# Side-chain changes in a nanobody designed against CinA

The target was the competence/damage-inducible protein CinA, or a domain of it. Every effect on binding described here was estimated from computed models of the complex, and neither the structures nor the outcomes were measured.

Target sequence: MTHFCETLANAVLKVCRERNLLLTTVESCTGGLIAANLTSIAGSSDVFDCGFIVYSNESKTNLVGVSPELIKTYKSVSKEVAIAMAEGGLKYSRASISVAVTGIAGPGGAYLDQPVGLVHCATAYKKHATMHQEMRFGNSDRNVIRHMTVENALNLILKYFE

Starting nanobody sequence: QVQLQESGGGLVQPGGSLRLSCAASGDTFSRYNMGWYRQAPGHQRELVAVKILPSFSEYTESVKGRFTISRDNARKMVYLQMNSLKPEDTAVYYCNAGPKFVIRGIGENYEYWGQGTQVTVSS

The two are predicted to dock like this:
């Protein structure tokens, strides 16, 4: 699985470079792993603008403009917040594409209908519709959930170029 | 679940060519990244080629410039064109379908494999 993240990251960087697109990440549960996978590839600075790590609800508001009312209504691990994070990433960076993830990597943090392994991913691309994917990985190891989230996030970006 | 069936393997002389085919059935083909792996006796199975986008394929270094992966979504087929074959390419070749999104559960059955087709390059 680690080798496949590198392949996906290479694909993302190549397609963005060919189109002169800048990319930004907005990460909660992954803690910067999407950015780390992208930047581990030499030459990534041609494409990668910045990464936001918005681990607290307050940082989601302060850094990428997610409405506190949205977080109150839908909670931080939701489709609505993931979309707002991605669109905020575009607004507060130079990027033309952003990807955002918010989720429950465990072992704690589950709540009623929000189990460990629930992750929402969104990607926003200027002049294109924002896309969203819900993942339900199950009660798995924290590091496994985080790495699978990176793979799905990279695949979601690639969906714009299929 | 998807079922995969390879064909096109065989015996060939060094420098020769083969085209492997993989037929997919049983699930929505567009949900998968399609690839080819190979396993020689006493070695681990290794990636040969994977098709990520219509415009992007990745290859292991030893086959770059000699092998070409292609994908026909309408026919649910994946091909591996193997040119300039070398004895080192001798292996069982497996078609692989990995879901683009693992959206429920994490387990051993999120990738699917064919039964394999033998390629033998004899000097």
């Amino acid at each position: 699985m680690t080798h496949f993240c590198e392949t996906l990251a290479n694909a993302v960087l190549k397609v963005c470079r060919e189109r002169n697109l800048l990319l930004t990440t907005v990460e909660s549960c992954t803690g910067g792993l999407i950015a780390a996978n992208l930047t581990s590839i030499a030459g990534s600075s041609d494409v990668f603008d910045c990464g936001f790590i918005v681990y607290s609800n307050e940082s989601k508001t302060n850094l990428v403009g997610v409405s506190p009312e949205l977080i109150k209504t839908y909670k931080s691990v939701s489709k609505e917040v993931a979309i707002a994070m991605a669109e905020g990433g575009l607004k507060y960076s130079r990027a033309s594409i952003s990807v955002a993830v918010t989720g429950i990597a465990g072992p704690g943090g589950a709540y009623l209908d929000q189990p460990v392994g629930l992750v929402h991913c969104a990607t926003a691309y200027k002049k294109h519709a924002t896309m969203h994917q819900e993942m339900r990985f199950g009660n798995s190891d924290r590091n496994v959930i985080r790495h699978m989230t990176v793979e799905n996030a990279l695949n979601l970006i690639l969906k714009y170029f299929e | 679940q998807v079922q995969l069936q390879e064909s096109g393997g065989g015996l060939v002389q060094p420098g020769g060519s083969l085209r492997l085919s993989c037929a997919a059935s049983g699930d929505t083909f567009s949900r998968y990244n399609m690839g080819w792996y190979r396993q020689a006796p006493g070695h681990q199975r290794e990636l040969v080629a994977v098709k990520i986008l219509p415009s992007f394929s990745e290859y292991t270094e030893s086959v770059k410039g000699r092998f070409t992966i292609s994908r026909d979504n309408a026919r649910k087929m994946v091909y591996l064109q193997m040119n300039s074959l070398k004895p080192e390419d001798t292996a069982v070749y497996y078609c692989n379908a990995g879901p683009k999104f693992v959206i429920r559960g994490i387990g051993e059955n999120y990738e699917y494999w064919g039964q394999g087709t033998q390629v033998t390059v004899s000097s």

Residues are numbered sequentially along each chain, not by an antibody scheme. In the starting model, CDR1 and CDR2 lay against target helices. The binder's Asn33 and Ile52 met the target's Phe4, while its Leu53 and Phe56 covered nearby helical surface.

CDR3 ran from those helices to a target strand. The binder's Lys100 formed a salt bridge with the target's Glu162, and its Ile103, Gly105 and Ile106 made backbone hydrogen bonds with the target's Arg136 and Phe137. Each design was made from, and compared with, the best one so far, called the parent sequence.

1. Ile106Leu changed a CDR3 residue whose backbone hydrogen-bonded to that of the target's Phe137. Predicted binding was essentially unchanged, and Ile106 stayed. Leucine kept the bond and added contact with the target's Ser140. A backbone interaction probably depended little on which of these isomers supplied it.

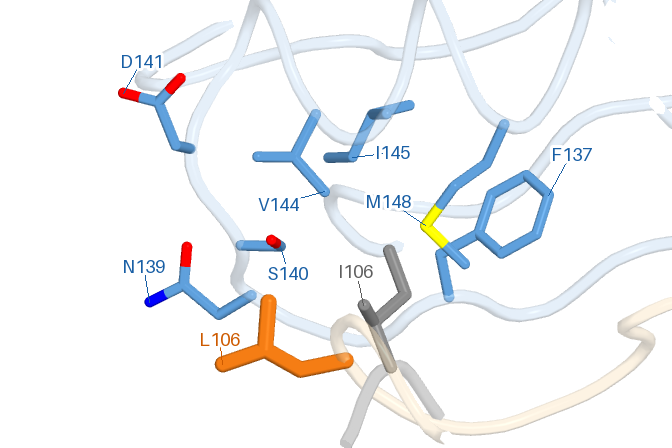
Ile106Leu near the target's Phe137 and Ser140, with the old side chain in gray, the new one in orange and target residues in blue. Here and below, any dashes link polar atoms that lie close in one sampled model; the discussion ignores those that don't recur across predictions.

2. Phe56Ser replaced a CDR2 ring that lay against the target's Asn10, Ala11 and Lys14. Predicted binding was greatly reduced, and the change was dropped. The model gave no reliable pose, but small, polar serine presumably could not cover the helix as the ring had.

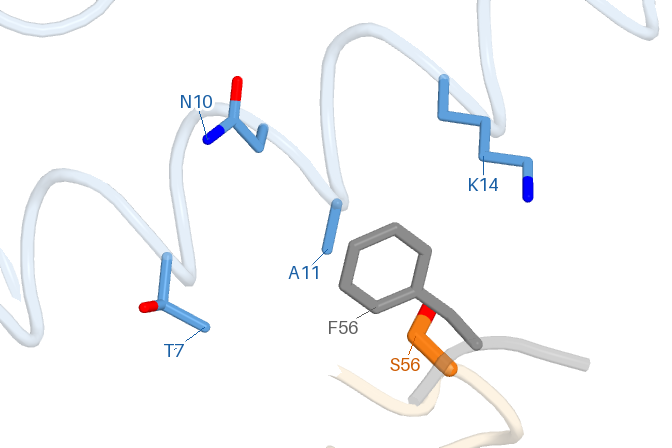
Phe56Ser laid onto the parent's pose, beside the target's Asn10, Ala11 and Lys14.

3. Phe56Met put a flexible hydrophobic chain in place of the same ring over the target's Asn10, Ala11 and Lys14. This reduced predicted binding, so Phe56 remained. Methionine touched the target's Ala11, Lys14 and Val15 but not Asn10. Elsewhere, the binder's Ile52 lost the target's Leu8, while its Ile106 gained contacts. Hydrophobic bulk seemed only a partial substitute for a flat ring.

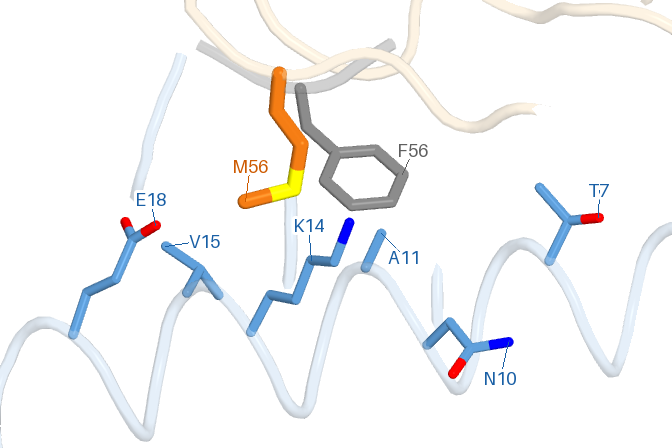
Phe56Met with the target's Asn10, Ala11, Lys14 and Val15.

4. Ile52Met altered a CDR2 residue nestled among the target's Phe4, Thr7, Leu8 and Ala11. Predicted binding was sharply reduced, and the parent sequence stood. The new contacts were uncertain, though this patch may have needed a compact, branched side chain.

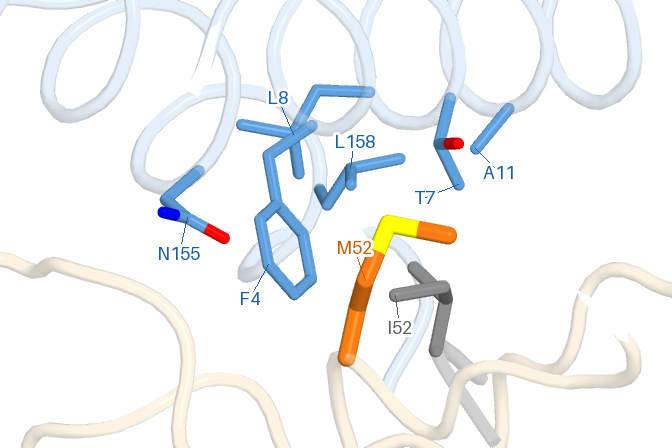
Ile52Met among the target's Phe4, Thr7, Leu8 and Ala11.

5. Ile52Leu moved the branch point of the side chain facing the target's Phe4, Thr7, Leu8 and Ala11. The design had reduced predicted binding and was set aside. It could not be placed with confidence. Since the two residues match in size and are similarly hydrophobic, shape was the likely cause.

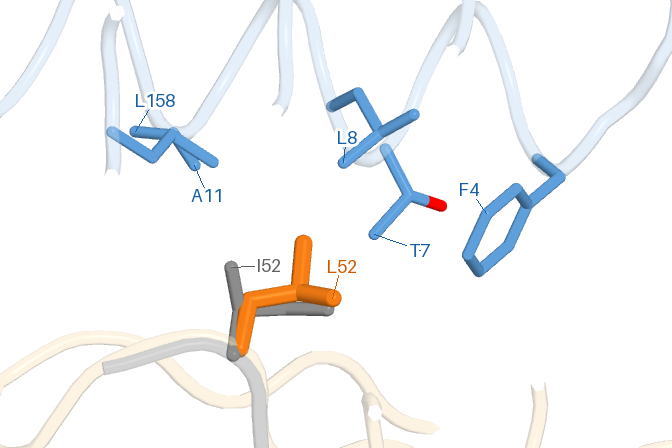
Ile52Leu facing the target's Phe4, Thr7, Leu8 and Ala11.

6. Leu53Asp introduced a negative charge where CDR2 touched the target's Leu158, Phe161 and Glu162. A large reduction in predicted binding followed, and Leu53 was retained. No dependable pose emerged. A carboxylate would probably be costly to bury against two hydrophobic residues, especially beside a glutamate.

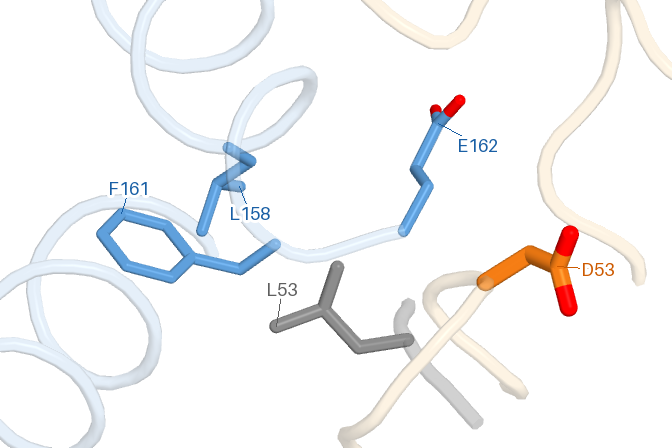
Leu53Asp laid onto the parent's pose, near the target's Leu158, Phe161 and Glu162.

7. Asn33His changed the CDR1 residue resting on the target's Phe4. Predicted binding was greatly improved, and this design became the parent sequence. Histidine kept that contact and hydrogen-bonded to the target's Asn155, while the binder's Ile106 gained packing against the target's Ser140 and Ile145. The imidazole likely suited both of its neighbours, offering a ring to one and a polar nitrogen to the other.

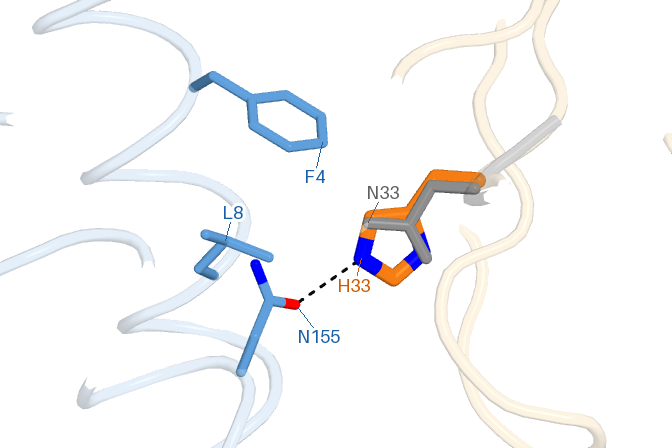
Asn33His with the target's Phe4, Leu8 and Asn155.

8. His33Phe substituted a nonpolar ring for the one that touched the target's Phe4 and bonded to its Asn155. Predicted binding was reduced, so His33 stayed. Phenylalanine packed against the target's Phe4, Leu8 and Asn155 without the hydrogen bond. CDR3 gained contacts with the target's Met1, but the binder's Ile106 lost its backbone bond, and both it and Ile52 lost some packing. Histidine's polarity therefore appeared to matter.

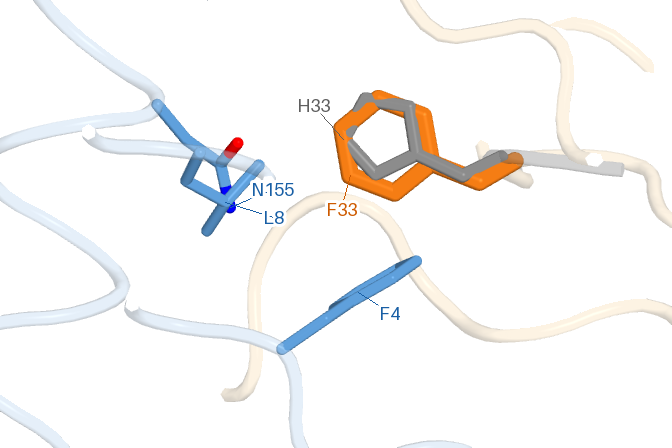
His33Phe beside the target's Phe4, Leu8 and Asn155.

9. Arg104Gly removed a CDR3 side chain that only grazed the target's Arg136. This left predicted binding about the same, and the change was not kept. Glycine made only marginal contact with the target's Arg136 and Phe137, and the binder's Ile106 lost the target's Ser140. The neighbouring positive charges had apparently cost little.

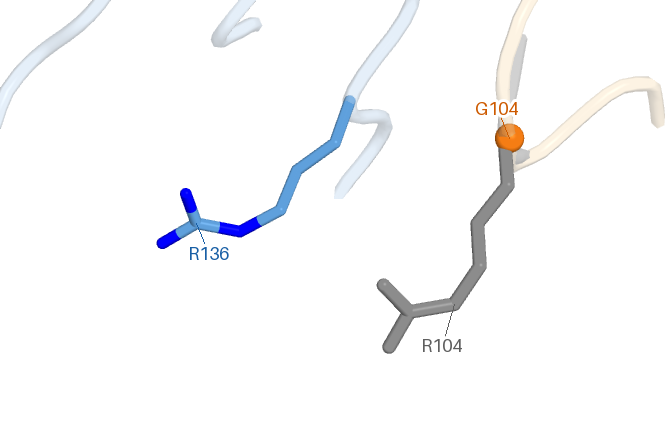
Arg104Gly next to the target's Arg136.

10. Ile52Leu was tried again, now alongside His33, at the position touching the target's Phe4, Thr7, Leu8 and Ala11. Predicted binding was greatly reduced, and isoleucine remained. Leucine reached the first three of those residues but missed Ala11, which supported the idea that the position of the branch governed the fit.

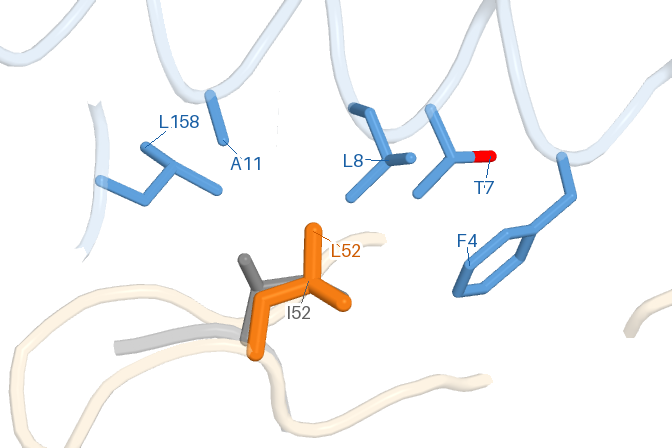
Ile52Leu with the target's Phe4, Thr7, Leu8 and Ala11.

11. Phe101Leu shrank a CDR3 residue that lay on the target's Asn152, Asn155 and Leu156. Predicted binding improved, and Leu101 joined His33 in the parent sequence. Leucine touched the target's Gln133 and Asn152. The binder's Lys100 added packing against the target's Glu162, while its Ile106 lost the target's Ser140. The smaller side chain may have let the loop settle better, although the contacts alone did not explain the gain.

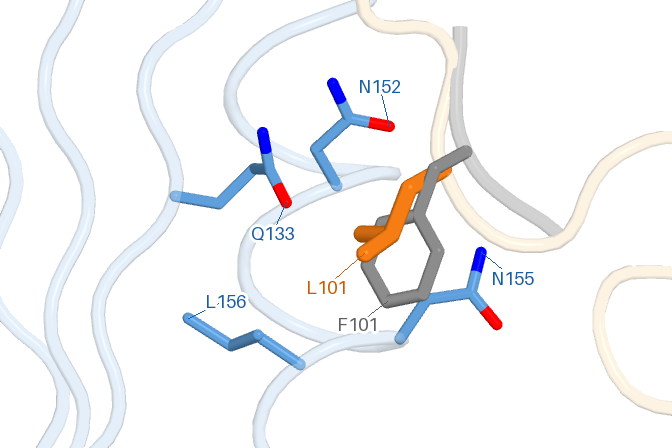
Phe101Leu among the target's Gln133, Asn152, Asn155 and Leu156.

12. Ile52His placed a polar ring where isoleucine met the target's Phe4, Thr7, Leu8 and Ala11. With predicted binding greatly reduced, the design was discarded. Its pose was unreliable, but histidine plausibly matched neither the shape nor the largely nonpolar character of this patch.

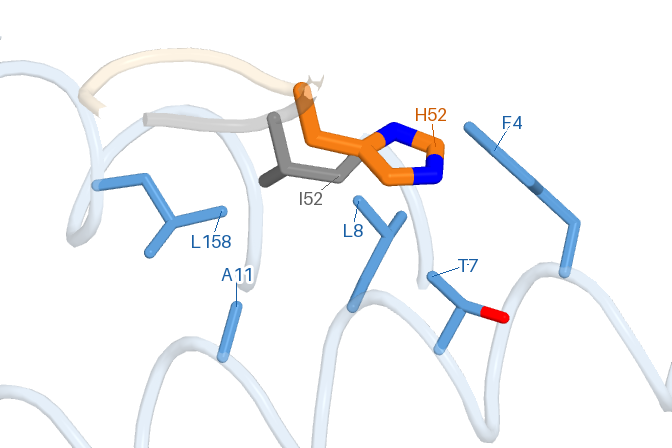
Ile52His laid onto the parent's pose, among the target's Phe4, Thr7, Leu8 and Ala11.

13. Leu101Asp put an acid at the position touching the target's Gln133 and Asn152. It strongly reduced predicted binding and was not carried forward. Aspartate did form a hydrogen bond with the target's Gln133 and a salt bridge with its Lys159. These probably failed to repay the lost hydrophobic packing and the cost of stripping water from a charge.

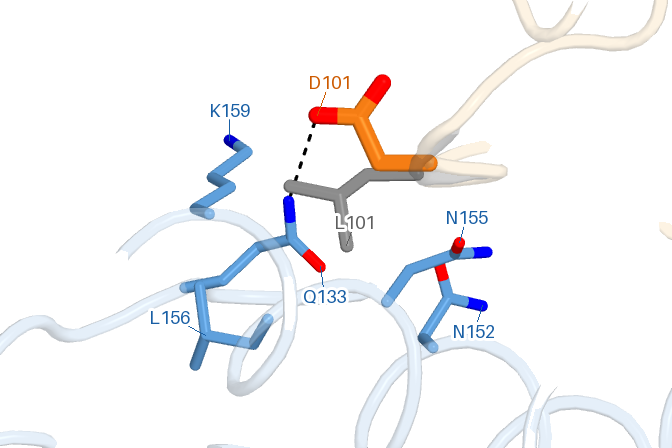
Leu101Asp with the target's Gln133, Asn152 and Lys159.

14. Leu101Pro exchanged the same leucine, against the target's Gln133 and Asn152, for a cyclic residue. Predicted binding was much reduced, leaving Leu101 in place. The model did not settle on a trustworthy pose. Proline restricts the backbone and may have disturbed the flanking Lys100 and Val102, whose backbones had bonded to the target's Asn155 and Asn152.

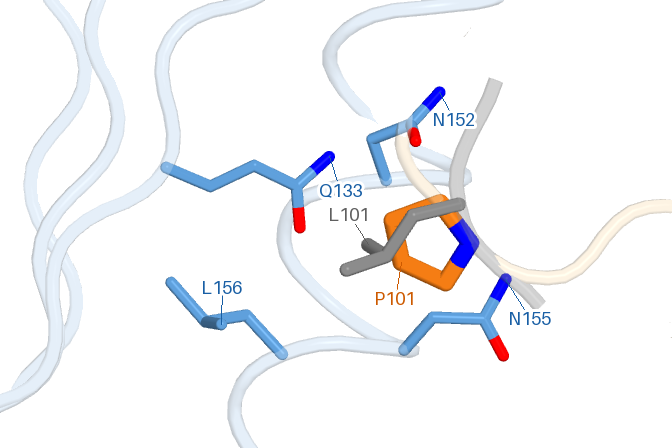
Leu101Pro near the target's Gln133, Asn152 and Asn155.

15. Arg104Tyr replaced the binder's positive charge near the target's Arg136 with an aromatic ring. Predicted binding was effectively unchanged, so Arg104 was kept. Tyrosine packed against the target's arginine, but the similar results for three very different residues suggested that this side chain contributed little.

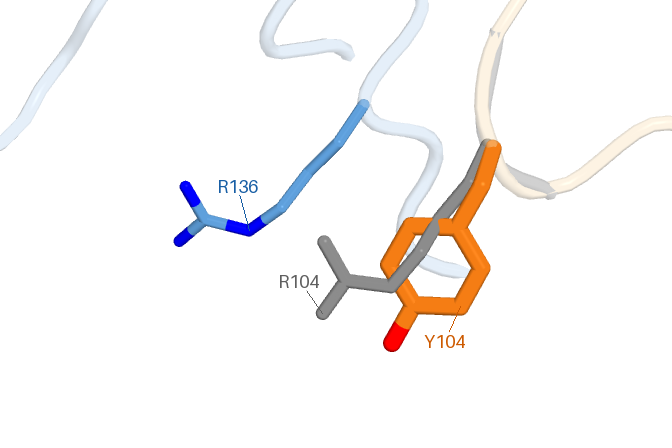
Arg104Tyr beside the target's Arg136.

16. Gly98Arg added a long, charged side chain at a CDR3 position with no consistent target contact. Predicted binding was improved, and the change was kept. Arginine lay against the target's Phe4 and formed a salt bridge with its Glu151. It likely helped by reaching across a gap to supply both packing and a complementary charge.

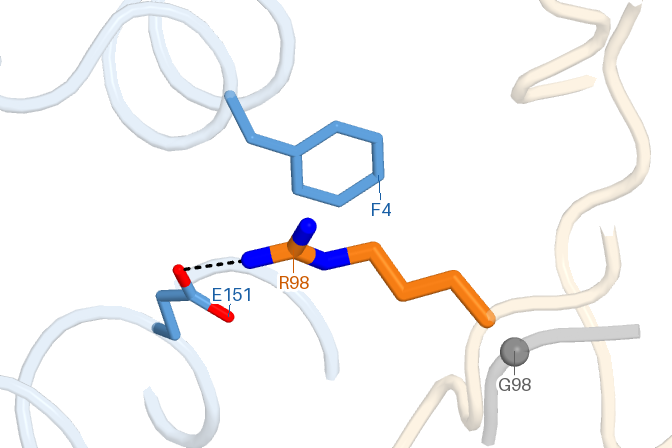
Gly98Arg with the target's Phe4 and Glu151.

The best design combined Asn33His, Gly98Arg and Phe101Leu. Its predicted binding was greatly improved over the start, and its interface was modelled with confidence.

Final nanobody sequence: QVQLQESGGGLVQPGGSLRLSCAASGDTFSRYHMGWYRQAPGHQRELVAVKILPSFSEYTESVKGRFTISRDNARKMVYLQMNSLKPEDTAVYYCNARPKLVIRGIGENYEYWGQGTQVTVSS

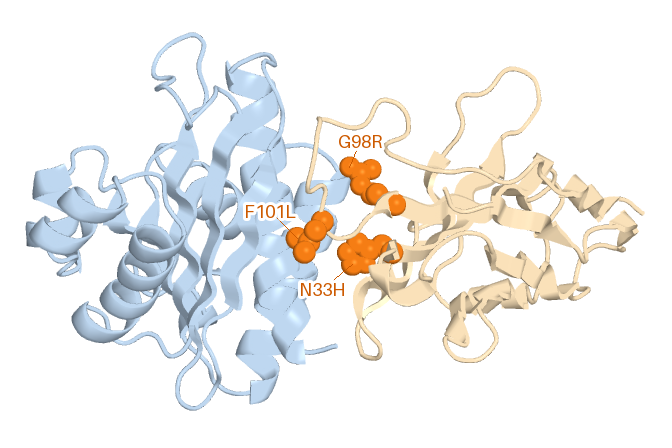
The whole final complex, with the target in pale blue, the binder in pale orange and the side chains changed from the start as orange spheres.

Around the target's Phe4, the predictions favored packing combined with a well-placed polar group: a binder histidine at 33 bonding to the target's Asn155, and an arginine at 98 pairing with the target's Glu151. In CDR2 they favored hydrophobic side chains against the helices, with a beta-branched isoleucine at 52, a leucine at 53 and an aromatic ring at 56.

In CDR3 they favored a medium-sized aliphatic residue at 101. The final model also retained the salt bridge from the binder's Lys100 to the target's Glu162, along with backbone hydrogen bonds from binder positions 100, 102, 103 and 105. The binder's Tyr110 touched the target's Met148 and bonded to its Glu151. Binder positions 104 and 106 tolerated the changes tried, without benefit.

The predictions argued against reshaping the binder's Ile52, removing the ring at 56, losing the hydrogen bond at 33, placing aspartate at 53 or 101, or putting proline at 101.